Substitutions in an Antibody Fv Directed at a PerC Family Transcriptional Regulator

The target is a PerC family transcriptional regulator from Enterobacteriaceae, and the sequence shown may be only one domain of it. The binder is an antibody Fv, whose heavy and light variable chains are called HC and LC here. Residues are numbered sequentially along each chain.

Target sequence: MNDAVSDDRSGKLSDAIAEQLEQKGLWRRAAGRWLVVLDGIADEKLREVVALRRNYCQRMAAGIKPDTRLSGG

Starting binder, HC followed by LC: VH: EVQLVESGGGLVQPGGSLRLSCAASGFTIRKDGMHWVRQAPGKGLEWVAYILAIVGDTYYADSVKGRFTISADTSKNTAYLQMNSLRAEDTAVYYCARSPEYYDEDEEDIDGFDYWGQGTLVTVSS VL: DIQMTQSPSSLSASVGDRVTITCRASQSIHDDLAWYQQKPGKAPKLLIYSADNLQSGVPSRFSGSRSGTDFTLTISSLQPEDFATYYCQQNHNYPLTFGQGTKVEIK

A model of the two together, with the target as the first chain:
């Protein structure tokens, strides 16, 4: 799904602030940062990728351990 | 100026239902977390439910899962708590509260419930 | 679920005293900890967010600190209007949880 989307901007979707928050395990704050990123994107496919990234953060904040279904969306 | 006004509380028998409303003014609820927090008489605070309307996220305390539903109507700038299968232990003052959800690097990135309503009393009694 | 254990459950102090309330998280919550003040018949009021940031409009006699999973609210010089119940709250993981509260009485 979203993994197939390749952005010409170095082929990666990233946000340094959100990723630092994720690395620290601050999942609610990371989800809030991905909302800021989402507001700055008009492309529908890229918006979906960011929305899924935010959703992953919220699931982690709910204490849901990563599982194999998370990789499929 | 930000205000939250709860309504819909009252006396109800066990097994009954009530719908609480939280009317917001001074901000748009679409992009902010809206929470319900309850306080039984003489007791502490208990978080109940959360909604973020822009993406449709909801979370519930285990004590209310399957019985309570949080929702929002952004056109009315109002959050709701539908309470079904009410029990005596649900007796409490119910507050709605806001959490800012946008995290950026400026000083307005408040990580807490910065505005609360006045509360509405729900009494579940035979 | 993350449990917040608050102590003491109540205390009495005189105007001008330094008051310290503690809250312990059952697991790491980083600095995702807020403090609230609640007066009888009123909604809670945010005092401190992110463990040590003072909310706008809150007197500077209030401060927060963190050591690992132990968090402290300090009132440096207790005033008559500080009679209230104080709650900590973690907002790190759902369900969001509060401590059981500390009632502060003015002698």
């Amino acid at each position: 799904m979203n993994d197939a989307v390749s952005d010409d901007r170095s082929g990666k979707l990233s946000d340094a602030i959100a990723e630092q928050l994720e690395q620290k395990g601050l999942w609610r704050r990371a989800a809030g940062r991905w909302l800021v990123v989402l507001d700055g994107i008009a492309d529908e496919k890229l918006r979906e990728v960011v929305a899924l990234r935010r959703n992953y953060c919220q699931r982690m904040a709910a204490g849901i351990k990563p599982d194999t279904r998370l990789s499929g969306g | 100026e930000v205000q939250l006004v709860e309504s819909g509380g009252g006396l109800v028998q066990p097994g009954g239902s009530l719908r609480l409303s939280c009317a917001a003014s001074g901000f748009t609820i679409r992009k902010d977390g809206m929470h319900w927090v309850r306080q039984a008489p003489g007791k502490g605070l208990e978080w109940v439910a959360y909604i973020l309307a822009i993406v449709g996220d909801t979370y519930y305390a285990d004590s209310v899962k399957g019985r309570f539903t949080i929702s929002a109507d952004t056109s009315k700038n109002t959050a709701y708590l539908q309470m079904n299968s009410l029990r005596a232990e649900d007796t409490a003052v119910y507050y709605c509260a806001r959490s800012p959800e946008y995290y950026d690097e400026d000083e307005e990135d408040i990580d807490g419930f910065d505005y609360w309503g006045q509360g509405t009393l729900v009494t579940v009694s035979s | 679920d993350i449990q917040m254990t608050q102590s003491p459950s109540s205390l009495s102090a005189s105007v001008g005293d330094r008051v310290t309330i503690t809250c312990r998280a059952s697991q790491s919550i980083h600095d995702d900890l807020a403090w609230y003040q609640q007066k009888p018949g009123k909604a809670p009021k945010l005092l401190i967010y992110s463990a040590d940031n003072l909310q706008s409009g809150v007197p500077s006699r209030f401060s927060g600190s963190r050591s690992g999973t132990d968090f402290t609210l300090t009132i440096s010089s207790l005033q008559p209007e500080d009679f209230a119940t104080y709650y900590c709250q973690q907002n790190h993981n759902y369900p969001l949880t509060f401590g059981q509260g500390t009632k502060v009485e003015i002698k």

The structures and the outcomes below are all computed, and no binding has been measured. The modelled site lies mostly on target helices, with a short loop contributing Gly25 and Leu26. It is rich in arginine (Arg28, Arg29, Arg33, Arg47, Arg54 and Arg59), and among these charges lie hydrophobic residues such as Ile17, Leu21, Leu35 and Val36, and one acidic residue, Asp39. In the starting model, acidic residues of HC and LC face several of the arginines, while tyrosines cover much of the hydrophobic surface. Each candidate below is compared with the parent sequence, meaning the best design at that point.

The first candidate carries two HC substitutions, Lys31 to Glu in CDR-H1 and Glu105 to Ile in CDR-H3. In the parent sequence, Lys31 forms a salt bridge with target Asp39, and Glu105 packs against target Ile17. Binding of the target by this binder after the two substitutions is predicted to deteriorate, and the parent sequence is retained. The model gives no reliable placement for either new side chain. Glu31 would set a negative charge near Asp39, which plausibly contributes, but the pair cannot be separated.

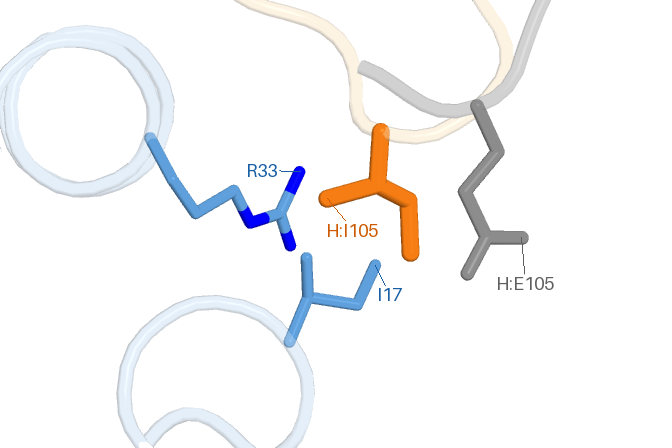
Close-up of HC Glu105 to Ile laid onto the parent pose, with the old side chain in gray, the new one in orange, and target residues Ile17 and Arg33 in blue. Only one of the repeated predictions is pictured each time, with dashes for its possible hydrogen bonds; the text counts only contacts that most of the models share.

The second candidate changes HC Asp57 to Tyr in CDR-H2. Asp57 forms a salt bridge with target Arg54 and a hydrogen bond to target Gln58. With Asp57 to Tyr in place, the binder is predicted to underperform the parent sequence by a wide margin, so the substitution is dropped. The position of Tyr57 is not resolved with confidence. The likely reason is the loss of the negative charge that pairs with Arg54, since tyrosine is neutral.

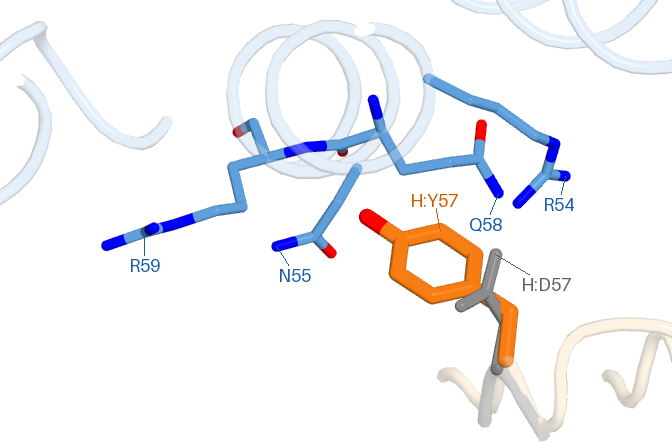
Close-up of HC Asp57 to Tyr laid onto the parent pose, with target residues Arg54, Asn55, Gln58 and Arg59.

In the third candidate, LC His92 in CDR-L3 becomes Tyr. His92 makes only slight contact with target Gly25, Leu26, Arg28 and Ala61. With His92 to Tyr, the binder is predicted to bind the target less tightly, and the parent sequence stands. The model does not place Tyr92 dependably. Tyrosine is larger than histidine and may fit poorly here, though such light contacts explain little.

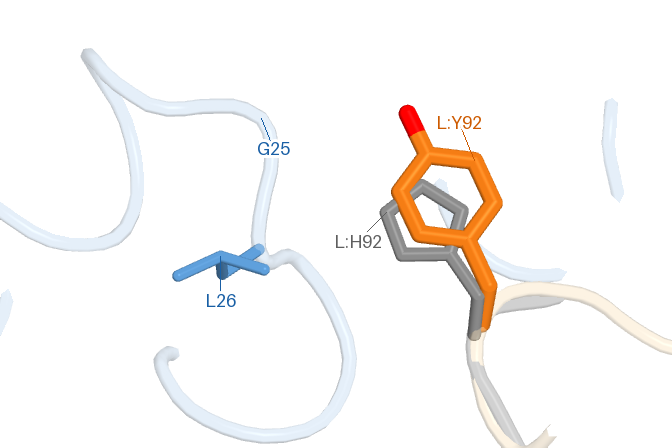
Close-up of LC His92 to Tyr laid onto the parent pose, with target residues Gly25 and Leu26.

The fourth candidate replaces LC Asp32 in CDR-L1 with Lys. Asp32 forms a salt bridge with target Arg29. For the binder in complex with the target, the Asp32 to Lys variant is predicted to be a strongly affinity-reducing change, and it is not kept. No trustworthy contacts are modelled for Lys32. The substitution reverses the charge, so repulsion from Arg29 probably replaces attraction.

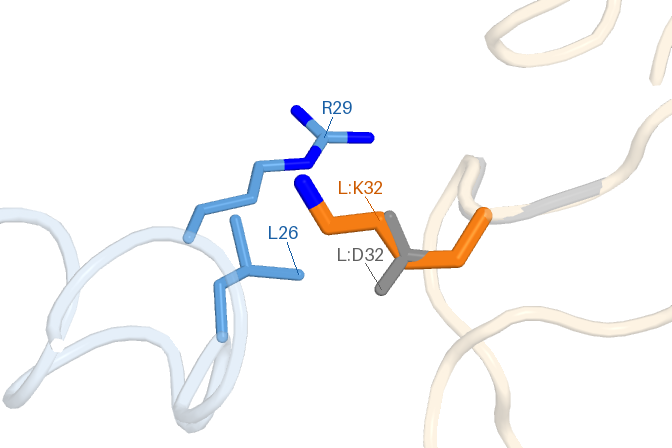
Close-up of LC Asp32 to Lys laid onto the parent pose, with target residues Leu26 and Arg29.

The fifth candidate combines two LC substitutions, Ser50 to Asp in CDR-L2 and Asn93 to His in CDR-L3. Ser50 lies at the margin of the interface, just reaching target Arg29, while Asn93 packs against target Ala61. Once both substitutions are made, the binder is predicted to grip the target more loosely than the parent sequence does, and neither is carried forward. Both new side chains are placed without confidence. An acidic residue near Arg29 would seem favorable by charge, so the contacts leave this result unexplained.

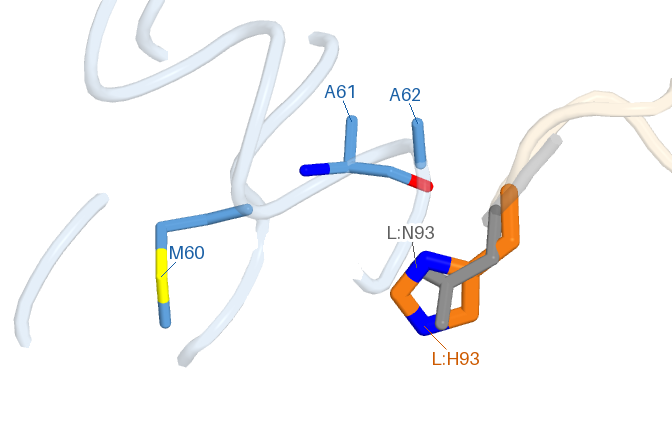
Close-up of LC Asn93 to His, with target residues Met60, Ala61 and Ala62.

The sixth candidate changes HC Leu52 in CDR-H2 to Trp. Leu52 sits close to target Leu35 and Arg54 but has little contact with either. For Leu52 to Trp, the model expects binding to fall, and leucine remains in the parent sequence. The pose of Trp52 is uncertain. Tryptophan is much bulkier than leucine, and crowding is a reasonable inference.

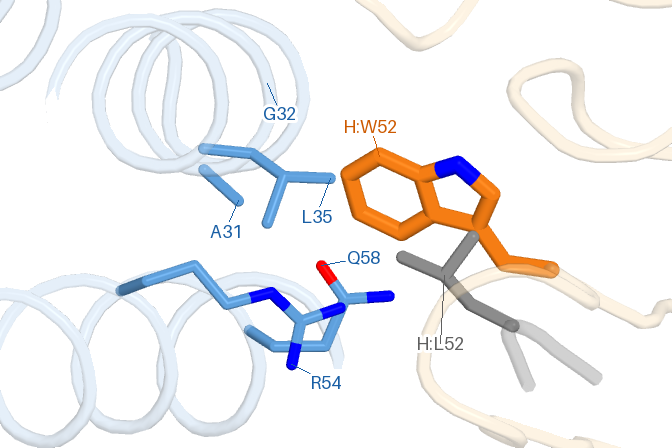
Close-up of HC Leu52 to Trp, with target residues Ala31, Gly32, Leu35, Arg54 and Gln58.

The seventh candidate makes two neighboring LC substitutions in CDR-L3, Asn93 to Ser and Tyr94 to Leu. Asn93 packs against target Ala61. Tyr94 hydrogen-bonds to target Arg28, packs against Arg28, Ala61 and Ala62, and shares a backbone-to-backbone hydrogen bond with Ala61. Binding of the target by this binder after the two substitutions is predicted to deteriorate sharply, and the parent sequence is unchanged. Neither replacement has a dependable pose. Leucine lacks the aromatic ring and hydroxyl of tyrosine, which may matter, but the effect cannot be assigned to one position.

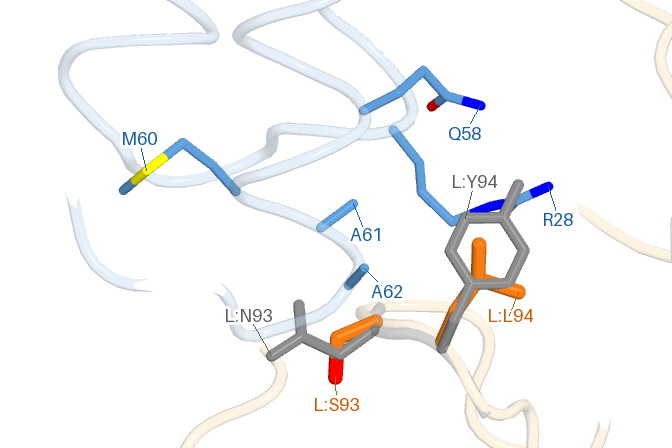
Close-up of LC Tyr94 to Leu and Asn93 to Ser laid onto the parent pose, with target residues Arg28, Gln58, Met60, Ala61 and Ala62.

In the eighth candidate, HC Tyr50 in CDR-H2 becomes Thr. Tyr50 only grazes target Arg54 and Gln58. With Tyr50 to Thr in place, the binder is predicted to underperform the parent sequence, and tyrosine is retained. The model offers no clear position for Thr50. Threonine is smaller and has no ring, so it probably covers less of this surface.

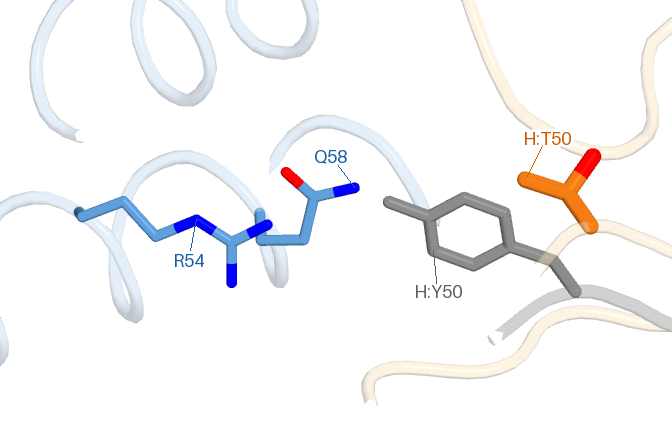
Close-up of HC Tyr50 to Thr, with target residues Arg54 and Gln58.

The ninth candidate shortens HC Glu108 in CDR-H3 to Asp, which keeps the negative charge. Glu108 has no steady contact with the target. With Glu108 to Asp, the binder is predicted to bind the target more tightly, and this version becomes the parent sequence. Asp108 has no steady target contact either, but HC Tyr103 gains a backbone-to-backbone hydrogen bond with target Gly32. The shorter side chain may let the loop settle differently; the contacts do not establish this.

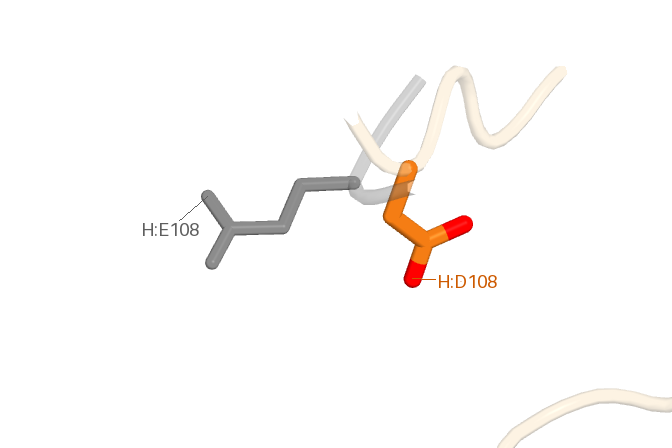
Close-up of HC Glu108 to Asp, with no target residue close enough to be drawn.

The tenth candidate joins HC Lys31 to Tyr with LC Tyr94 to Met. Lys31 again pairs with target Asp39, and Tyr94 makes the same contacts with target Arg28, Ala61 and Ala62 as before. For the binder in complex with the target, this double variant is predicted to be a strongly affinity-reducing change, and the parent sequence keeps both original residues. Neither new side chain is confidently placed. The candidate gives up the positive charge at 31 and the aromatic ring at 94 together, so their shares in the loss remain unknown.

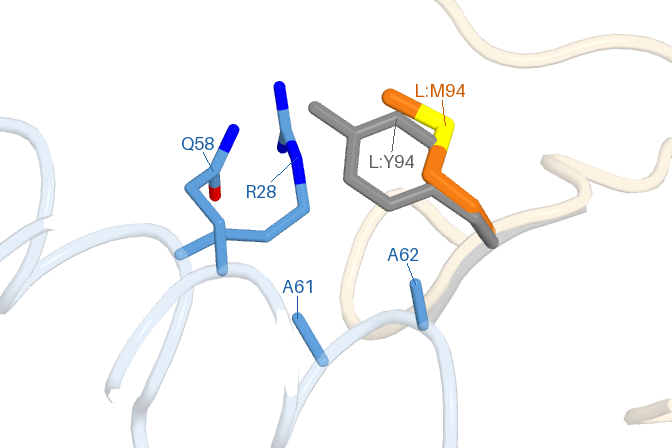
Close-up of LC Tyr94 to Met laid onto the parent pose, with target residues Arg28, Gln58, Ala61 and Ala62.

The eleventh candidate changes HC Tyr102 in CDR-H3 to Val. Tyr102 packs against target Leu35, Val36 and Asp39 and hydrogen-bonds to Asp39. Once Tyr102 to Val is made, the binder is predicted to grip the target more loosely than the parent sequence does, and the substitution is set aside. No firm pose emerges for Val102. Valine is hydrophobic but small, and its side chain cannot hydrogen-bond to Asp39, which likely accounts for the loss.

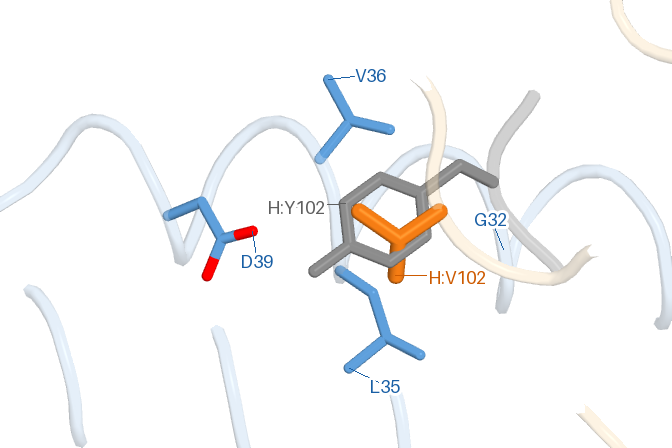
Close-up of HC Tyr102 to Val, with target residues Gly32, Leu35, Val36 and Asp39.

The twelfth candidate pairs two HC substitutions, Tyr50 to Ile and Tyr103 to Met. Tyr50 makes slight contact with target Arg54 and Gln58. Tyr103 packs against target Ile17, Leu21, Arg29, Gly32 and Arg33, and its backbone hydrogen-bonds to that of Gly32. For this pair, the model expects binding to fall steeply, and the parent sequence is kept. Neither replacement is reliably positioned. Both substitutions remove an aromatic ring, and their effects cannot be told apart here.

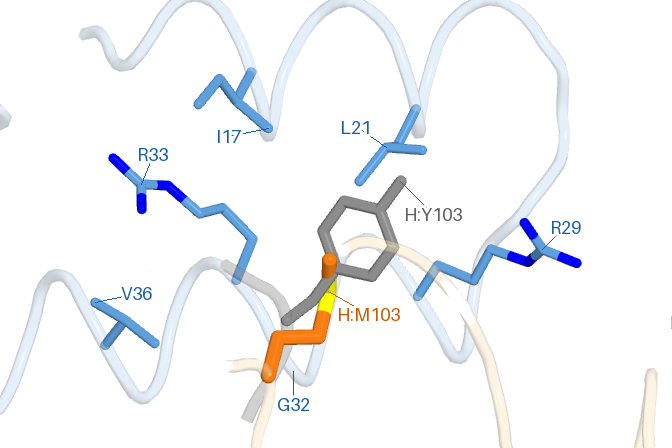
Close-up of HC Tyr103 to Met, with target residues Ile17, Leu21, Arg29, Gly32, Arg33 and Val36.

The thirteenth candidate changes HC Ile54 in CDR-H2 to Tyr. Ile54 has no steady contact with the target. Binding of the target by this binder after Ile54 to Tyr is predicted to improve greatly, and the variant becomes the parent sequence. Tyr54 packs against target Leu35, Leu38 and Asp39 and hydrogen-bonds to Asp39 and Arg47. Nearby, HC Tyr50 gains a hydrogen bond to target Arg54, although HC Tyr103 loses its packing on Ile17 and HC Asp111 its salt bridge with Arg29. Tyrosine probably suits the site because it offers both a ring and a polar hydroxyl.

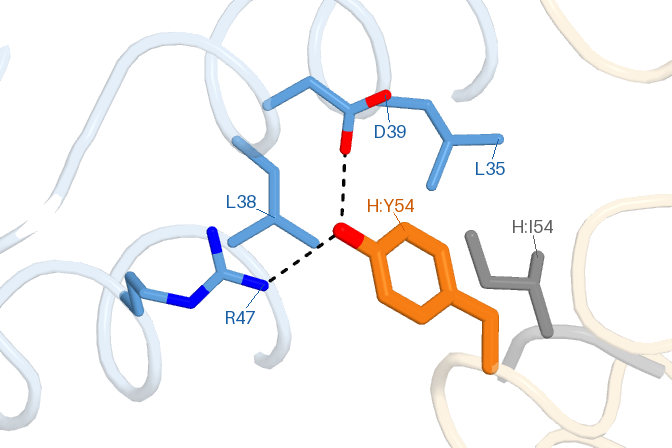
Close-up of HC Ile54 to Tyr, with target residues Leu35, Leu38, Asp39 and Arg47.

The fourteenth candidate changes HC Tyr103 to Gln, with no other substitution. In the current parent sequence, Tyr103 packs against target Leu21, Arg29, Gly32 and Arg33 and keeps its backbone hydrogen bond with Gly32. With Tyr103 to Gln in place, the binder is predicted to underperform the parent sequence by a large margin, so tyrosine stays. Gln103 retains the backbone hydrogen bond and the packing on Arg29, Gly32 and Arg33, but loses Leu21. Glutamine is polar and has no ring, so it is likely a poorer partner for this partly hydrophobic surface.

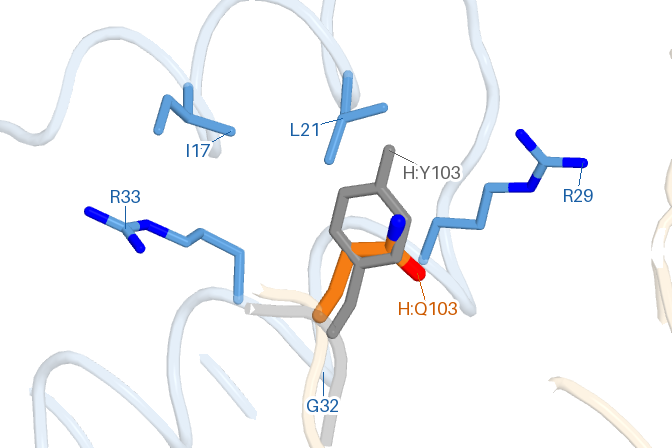
Close-up of HC Tyr103 to Gln, with target residues Ile17, Leu21, Arg29, Gly32 and Arg33.

The fifteenth candidate changes HC Tyr54 to Gly. Tyr54 packs against target Leu35, Leu38 and Asp39 and hydrogen-bonds to Asp39 and Arg47. With Tyr54 to Gly, the binder is predicted to bind the target less tightly, and the parent sequence keeps Tyr54. Gly54 has no steady contact with the target, and LC Tyr94 also loses its packing on target Gln58. Glycine has no side chain to replace what tyrosine supplies, which is the probable cause.

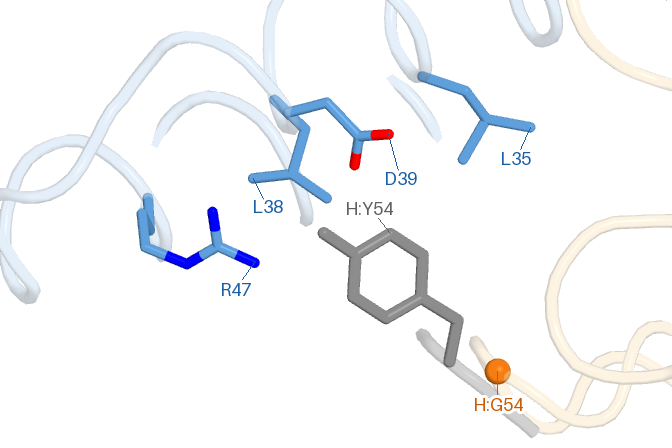
Close-up of HC Tyr54 to Gly, with target residues Leu35, Leu38, Asp39 and Arg47.

The sixteenth candidate combines HC Asp104 to Tyr in CDR-H3 with LC Asn91 to Gln in CDR-L3. Asp104 packs against target Val36, and the backbone of Asn91 hydrogen-bonds to target Arg28. For the binder in complex with the target, this double variant is predicted to be an affinity-enhancing change, and it becomes the parent sequence. Tyr104 still packs against Val36 and adds a backbone hydrogen bond to target Arg33, Gln91 keeps the backbone bond to Arg28, and HC Ile110 gains packing on target Arg29. The new contacts favor Tyr104 as the larger contributor, but the two substitutions are not tested apart.

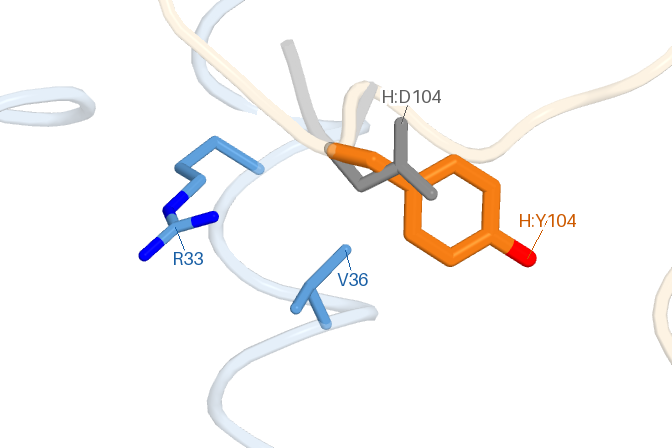
Close-up of HC Asp104 to Tyr, with target residues Arg33 and Val36.

This sixteenth candidate is the best design overall, and it is predicted to bind far more tightly than the starting binder. It carries four substitutions: Ile54 to Tyr, Asp104 to Tyr and Glu108 to Asp in HC, and Asn91 to Gln in LC.

Final binder, HC followed by LC: VH: EVQLVESGGGLVQPGGSLRLSCAASGFTIRKDGMHWVRQAPGKGLEWVAYILAYVGDTYYADSVKGRFTISADTSKNTAYLQMNSLRAEDTAVYYCARSPEYYYEDEDDIDGFDYWGQGTLVTVSS VL: DIQMTQSPSSLSASVGDRVTITCRASQSIHDDLAWYQQKPGKAPKLLIYSADNLQSGVPSRFSGSRSGTDFTLTISSLQPEDFATYYCQQQHNYPLTFGQGTKVEIK

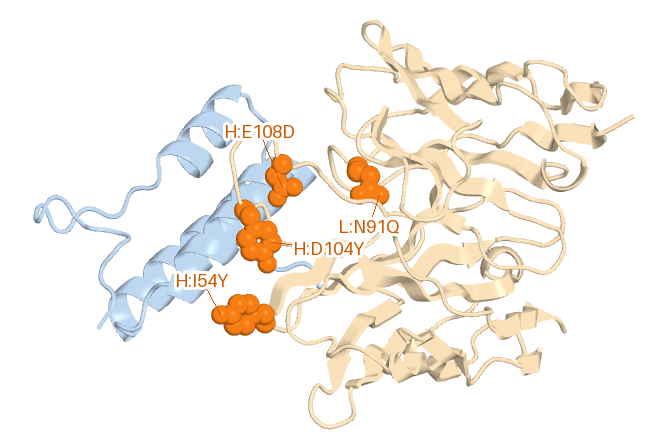
The whole final complex, with the target in pale blue, the binder in pale orange, and the side chains that differ from the starting binder shown as orange spheres.

Taken together, the predictions favor a binder that sets tyrosines against the hydrophobic patches of this target and acidic side chains against its arginines. HC 54 and HC 103 have the clearest support for tyrosine. At HC 54, tyrosine outranks both isoleucine and glycine, and at HC 103 glutamine alone is strongly unfavorable. HC 102 also favors tyrosine over valine, next to Leu35, Val36 and Asp39, and HC 50 favors tyrosine over threonine. Tyrosine at HC 104 and glutamine at LC 91 are favored only as a pair.

For charge, the predictions favor aspartate at HC 57, facing Arg54, and at LC 32, facing Arg29; a neutral tyrosine at the first and a lysine at the second are both heavily penalized. A positive residue at HC 31, opposite Asp39, and a tyrosine at LC 94, beside Arg28 and Ala61, also appear worth keeping, but each was replaced only alongside another residue, so that advice is less certain. Extra bulk is best avoided at HC 52 and perhaps at LC 92. The preference for aspartate at HC 108 is a reminder that a residue without steady contact in its own trial can still shift the predicted outcome, for reasons the contacts do not settle.